# A nanobody against Pseudomonas immunity protein 50

The starting nanobody covers a surface of strands and loops, part hydrophobic and part acidic, on immunity protein 50 of a Pseudomonas polymorphic toxin system. Every structure and binding outcome here comes from calculation, not experiment.

Target sequence: MMFYYVEPEVAGGLGDGAVMDTAVNPPLVSELEYEFSGWLGDELLESFPCFVVTKNLAAALMRYQFTGFVLDAVVVTKTEEFNIIHPSTILPGFHWLKVHGVAGVSDFGIAQDCRLVVSEVALGVIRGCRFDHADVEVYSKA

Starting nanobody: QVQLVESGGGLVQVGGSLRLSCVVSGSDLSYGRIGWYRQAPGKRREMVADIKRNHRENYAGSVKGRFTISRDNAKKTSYLQMNNVKPEDTGVYYCRLQYFRMYWGQGTQVTVSS

The predicted pose of the binder on its target:
Amino acid sequence: MMFYYVEPEVAGGLGDGAVMDTAVNPPLVSELEYEFSGWLGDELLESFPCFVVTKNLAAALMRYQFTGFVLDAVVVTKTEEFNIIHPSTILPGFHWLKVHGVAGVSDFGIAQDCRLVVSEVALGVIRGCRFDHADVEVYSKA
Amino acid sequence: QVQLVESGGGLVQVGGSLRLSCVVSGSDLSYGRIGWYRQAPGKRREMVADIKRNHRENYAGSVKGRFTISRDNAKKTSYLQMNNVKPEDTGVYYCRLQYFRMYWGQGTQVTVSS
């Protein structure tokens, strides 16, 4: 089975309502706020160390028995710059994609350099949704 | 606290070169994305270049082939090498770190003269 590094669109950062322990690296996040500063329309997004998916993509993923993630709630907010630049953009609902799997083993995993790694089948489901601004490379186990 | 300090701006003649630096403090740069943005008077801030954790580079079409972004994670520094500069490159250049939040520097002025 082939696996792929995925570096998703970054549409924002963690907002002030996020709860995290920054004494460790990467930070341990226990409550997520994703603060949008821009959005090019991809349904899988990153804000290091976290990922979010639209409710549409979450539903597509849940139709499979993919390993290596759970879904959780996310608070979505917008910067003032987002409102100025994208005044007519309506954001869909999002879920926090919490990835806990092993890269190259689980369908969703985290590599040693903290990049997301997904199975070929999981990538196929992601590509069935809007996914035009991510960086995708073949994953090779060392 | 995360802080970004740009330097290296100034006056440069058309066709010349200039190197901008952005020093990051208060964060482990290895996990962040670094970008350079610019703002000309009366214009919106626009992306110039960014560099990902895997060192992949992305450029605005207007600067591709003339500018080079780089990062030195050990020195916590990003560089923007500006070659063959044009009058439209004039503006304030900002460094941005995307980590768990978006962080901006104060900017450095670049002025291209004929």

Numbering is sequential along each chain, not by an antibody scheme. Replacements are always in the binder, and the residues they contact belong to the target.

## 1. R33->K, Y99->L, F100->S

In CDR1, R33 pairs with E7 and hydrogen-bonds to the P8 backbone. In CDR3, Y99 contacts N25 and F48, while F100 covers L14, M20, T22 and P27. Predicted binding improves, making this the running best. K33 has no stable partner, L99 keeps F48, and S100 pairs its backbone with F48 as well as L14. That pairing may help, but no replacement is isolated.

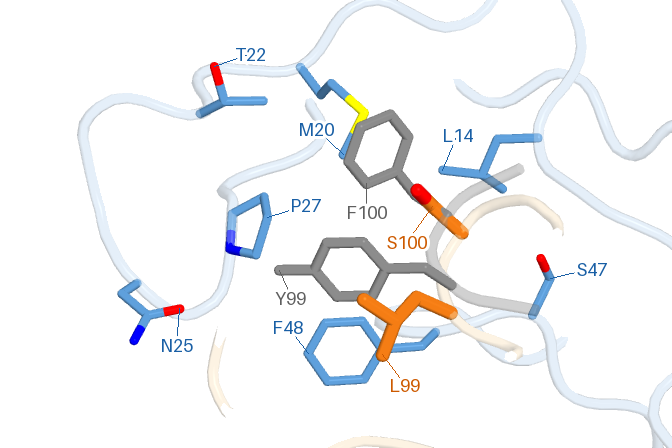
F100->S and Y99->L (old side chains gray, new orange) beside target L14, M20 and F48 (blue). Dashes in these pictures mark polar contacts in a single prediction; the description keeps to bonds found in a majority of the models.

## 2. Y31->F, K52->R, R56->L

CDR1's Y31 hydrogen-bonds to N25 and touches P26, F48 and C114; CDR2's K52 and R56 form salt bridges with D135. The candidate ranks far worse and is dropped. It cannot be placed reliably, so lost charge at 56 is only a possible cause.

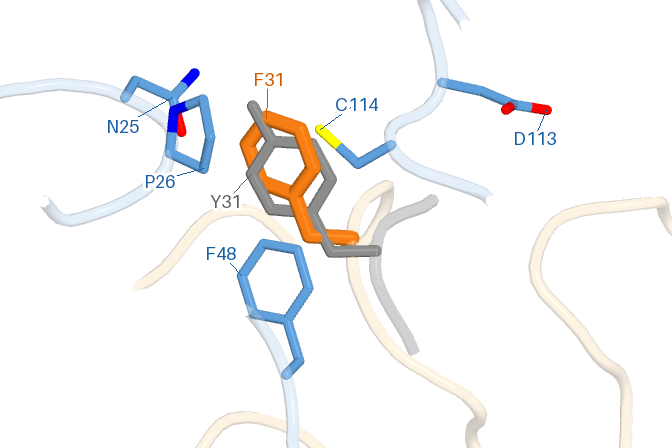
Y31->F near target N25, F48 and C114.

## 3. R53->L, L99->I

R53 in CDR2 pairs with E46 and lies against R115, while L99 rests on F48. The calculation strongly disfavors this candidate, and the running best stands. No dependable pose emerges; the lost salt bridge or isoleucine's branching near the backbone could be responsible.

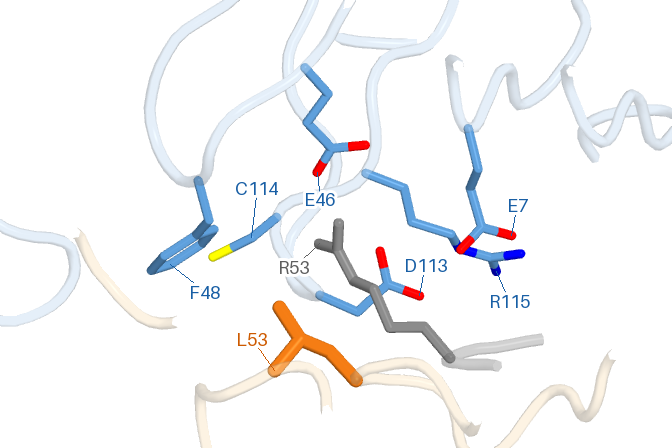
R53->L near target E46 and R115.

## 4. L99->F

L99, against F48, changes alone. Predicted binding is greatly reduced, so leucine stays. Without a trustworthy pose, contacts cannot explain the loss.

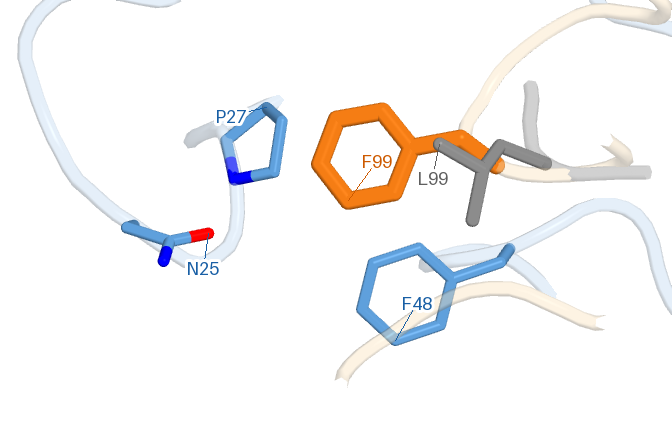
L99->F beside target N25, P27 and F48.

## 5. Y31->H, R53->K, N54->L

Y31 contacts N25, P26, F48 and C114, R53 pairs with E46, and neighboring N54 hydrogen-bonds to E7. Predicted binding is essentially unchanged, and nothing carries forward. H31 retains F48 and C114, K53 retains E46, and L54 reaches E7 through its backbone. New backbone bonds may offset the lost N25 contact.

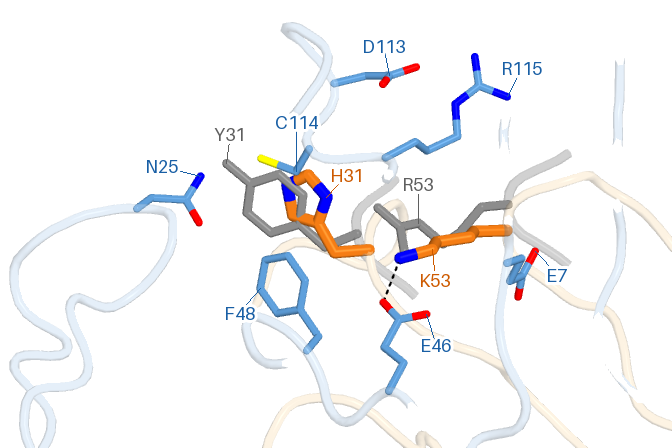
Y31->H and R53->K with target E7, E46, F48 and C114.

## 6. S30->W, K52->Y, N54->R

S30 in CDR1 grazes D113, K52 pairs with D135, and N54 bonds to E7. This combination ranks far worse and is discarded. Its placement is uncertain; added bulk or lost charge at 52 may be the cause.

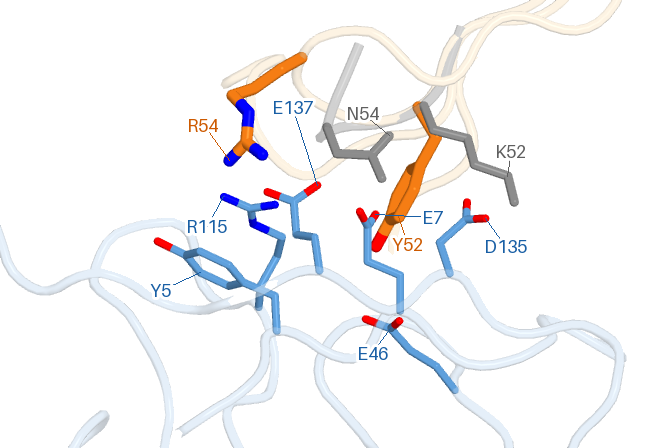
K52->Y and N54->R, overlaid on the earlier pose, near target E7, R115 and D135.

## 7. N54->S, L99->Y

N54 bonds to E7, and L99 touches F48. The calculation favors the pair, which becomes the running best. The pose shifts: S54 hydrogen-bonds to D135 and, by its backbone, E7, while the restored Y99 regains N25. Binder K33 reaches V10, and R53 loses E46. Since tyrosine is accepted here, ring size alone seems unlikely to explain candidate 4.

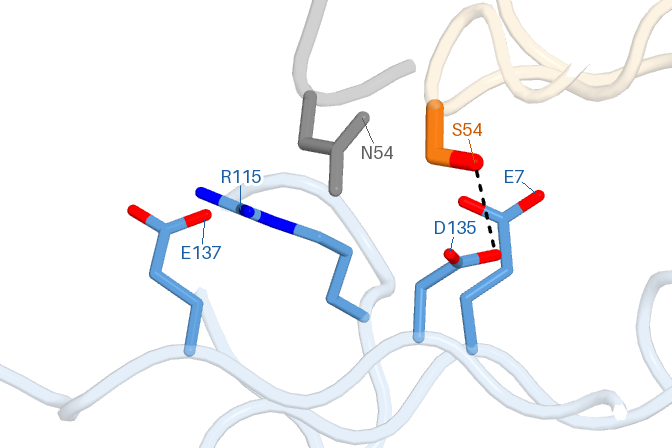
N54->S among target E7, R115 and D135.

## 8. S100->L

S100 touches M20 and makes backbone bonds with L14, S47 and F48. Predicted binding improves, and leucine is kept. L100 preserves those bonds and extends to P27 and P49, probably filling a hydrophobic patch that serine leaves open. Binder Y99 loses its N25 bond, which therefore looks dispensable.

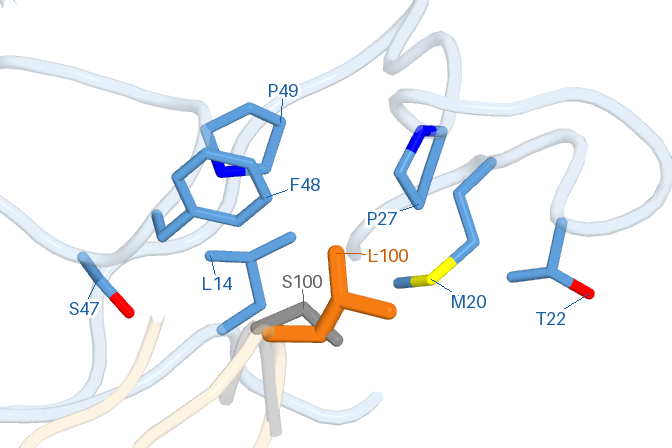
S100->L with target L14, M20, P27 and P49.

## 9. K52->R

K52 pairs with D135 and hydrogen-bonds to the backbones of E7, P8 and H133. Arginine ranks better and joins the running best. It keeps these contacts and adds a salt bridge to E7, likely because its broad charged group spans more acceptors than lysine's amine.

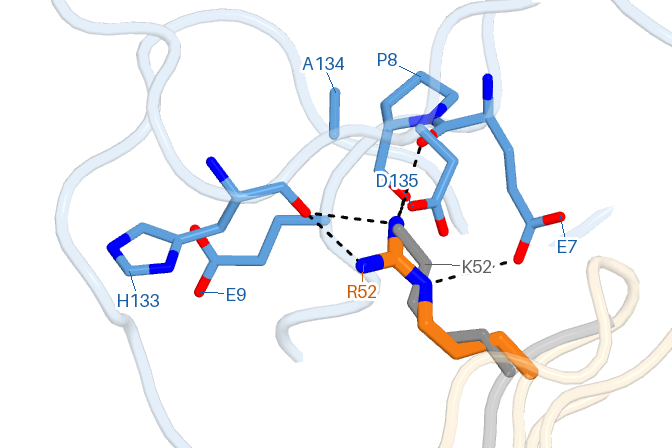
K52->R with target E7, P8, H133 and D135.

## 10. L29->I, R53->K, Q98->N

CDR1's L29 has no regular partner. R53 bonds to E7 and D113 but sits near the similarly charged R115, and CDR3's Q98 contacts V10 and G12. Predicted binding is reduced, so the candidate is set aside. K53 recovers E46, I29 stays unengaged and N98 keeps its partners, while binder R96 loses a salt bridge to E81. These contacts identify no clear culprit.

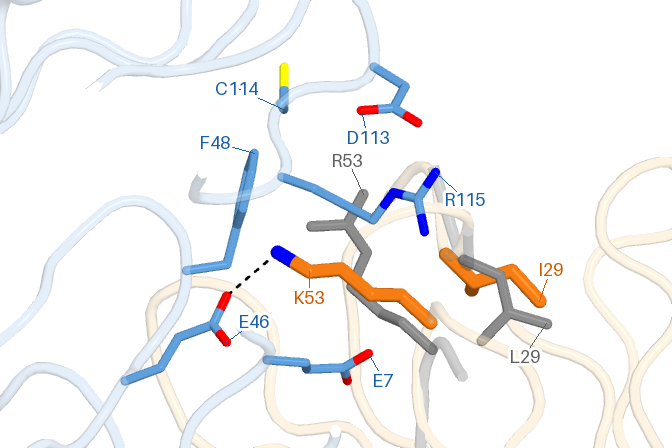
R53->K and L29->I, shown with target E7, E46 and R115.

## 11. Y31->F, K33->Y, R53->K

Y31 rests on F48 and C114, K33 contacts V10, and R53 lies beside R115. This candidate is favored and becomes the running best. F31 keeps the same packing, Y33 lies on V10, and K53 pairs with E46 while touching C114 and R115. Eased repulsion may contribute, but K53 also appears in candidates 5 and 10 without a gain, so it cannot claim the credit.

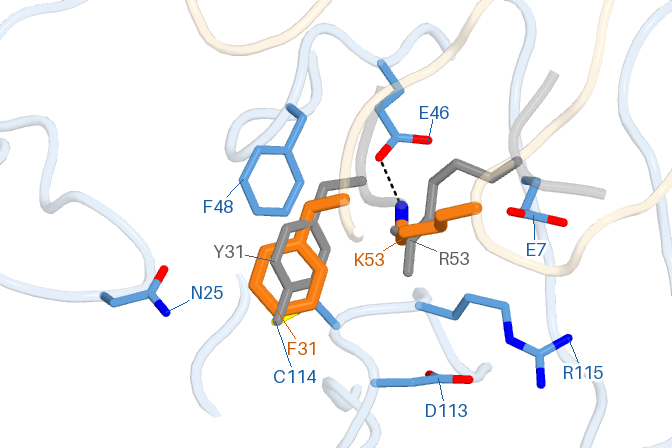
R53->K and Y31->F with target E46, F48, C114 and R115.

## 12. Y33->W

Y33 leans on V10. The ranking hardly moves, and tyrosine stays. W33 meets the same valine, suggesting that a larger ring finds little more to cover.

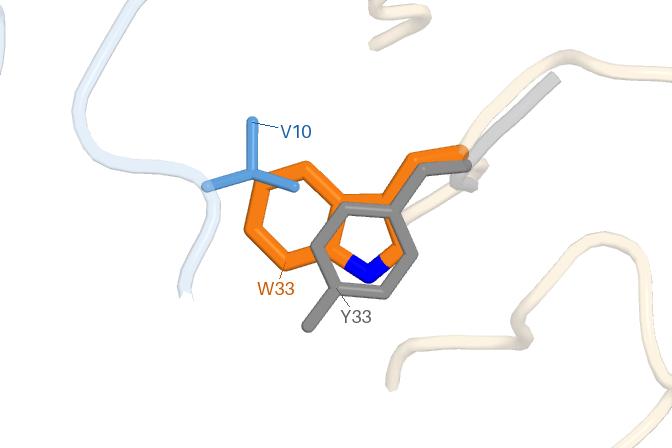
Y33->W beside target V10.

## 13. Y33->L, R52->Y, M102->Q

Y33 touches V10, R52 engages E7, P8 and D135, and CDR3's M102 covers G12. Predicted binding falls sharply, leaving the running best in place. L33 keeps V10, Y52 lies along E7, E9 and V10 without a salt bridge, and Q102 only brushes S37. Lost charge at 52 is a plausible cause, as in candidate 6, though neither isolates it.

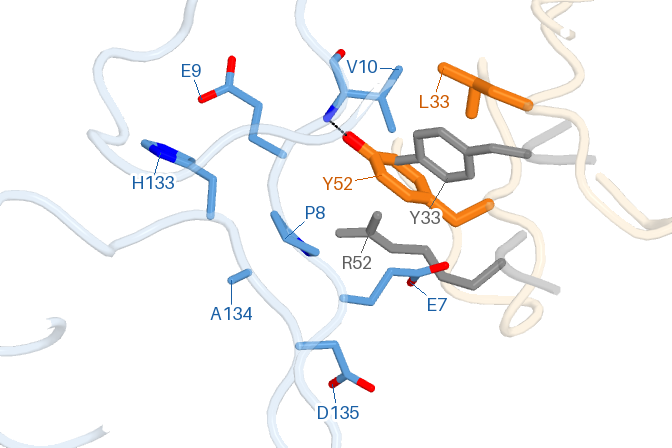
R52->Y and Y33->L with target E7, E9, V10 and D135.

## 14. Y33->V

The starting contact is again Y33 against V10. Valine ranks about level and is not adopted. It scarcely reaches V10, so this packing probably contributes little.

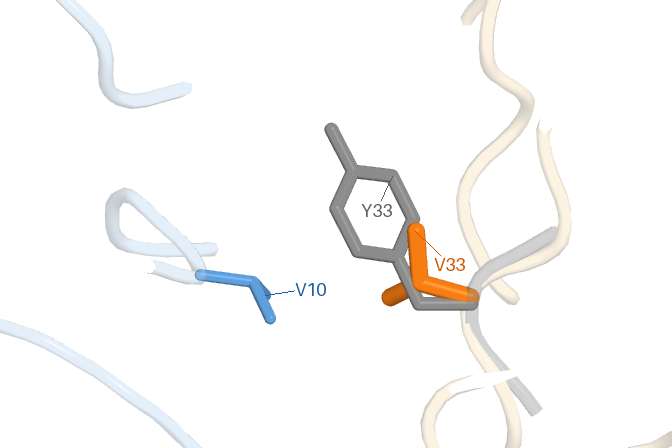
Y33->V beside target V10.

## 15. Y33->F, L100->K

Y33 touches V10, and L100 nestles against M20, P27 and P49. The calculation disfavors the pair, and neither is kept. F33 retains V10; K100 keeps its backbone bonds but loses P49. Given the tolerance at 33, a charge in the hydrophobic patch is the likelier cause.

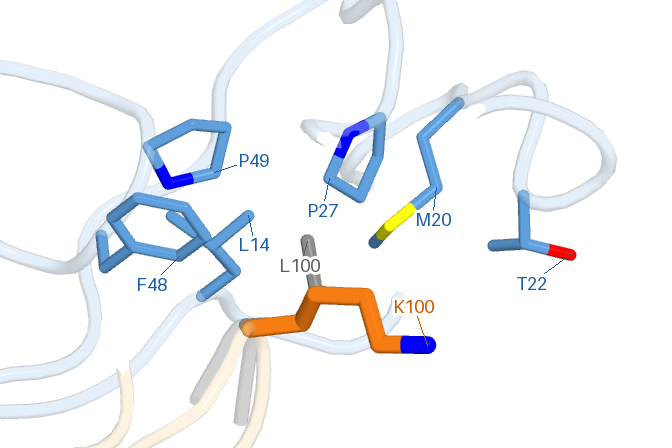
L100->K with target M20, P27 and P49.

## What the predictions favor

Candidate 11 is the overall best, ranking far above the start with a confidently modelled interface. It carries Y31->F, R33->Y, K52->R, R53->K, N54->S and F100->L.

Final nanobody: QVQLVESGGGLVQVGGSLRLSCVVSGSDLSFGYIGWYRQAPGKRREMVADIRKSHRENYAGSVKGRFTISRDNAKKTSYLQMNNVKPEDTGVYYCRLQYLRMYWGQGTQVTVSS

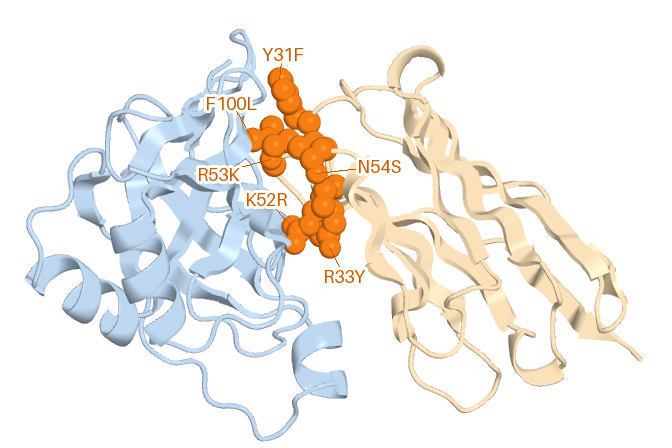
The final complex, with the target pale blue, the binder pale orange and side chains that differ from the start as orange spheres.

The predictions favor a positive CDR2 facing target E7, E46 and D135. Arginine at binder position 52 has direct support; K53, a small polar S54 and R56 accompany it but are never tested alone.

In CDR3, they favor backbone pairing with target L14 and F48, with leucine at 100 covering M20, P27 and P49. Binder F31, Q98 and Y99 gather around target F48, while position 33 accepts tyrosine, tryptophan or valine about equally.

Avoid removing positive charge at 52, 53 or 56, or adding it at 100: each is disfavored, though only tested in combination. Treat 99 cautiously, since exchanging leucine for phenylalanine there is enough to cause a large predicted loss.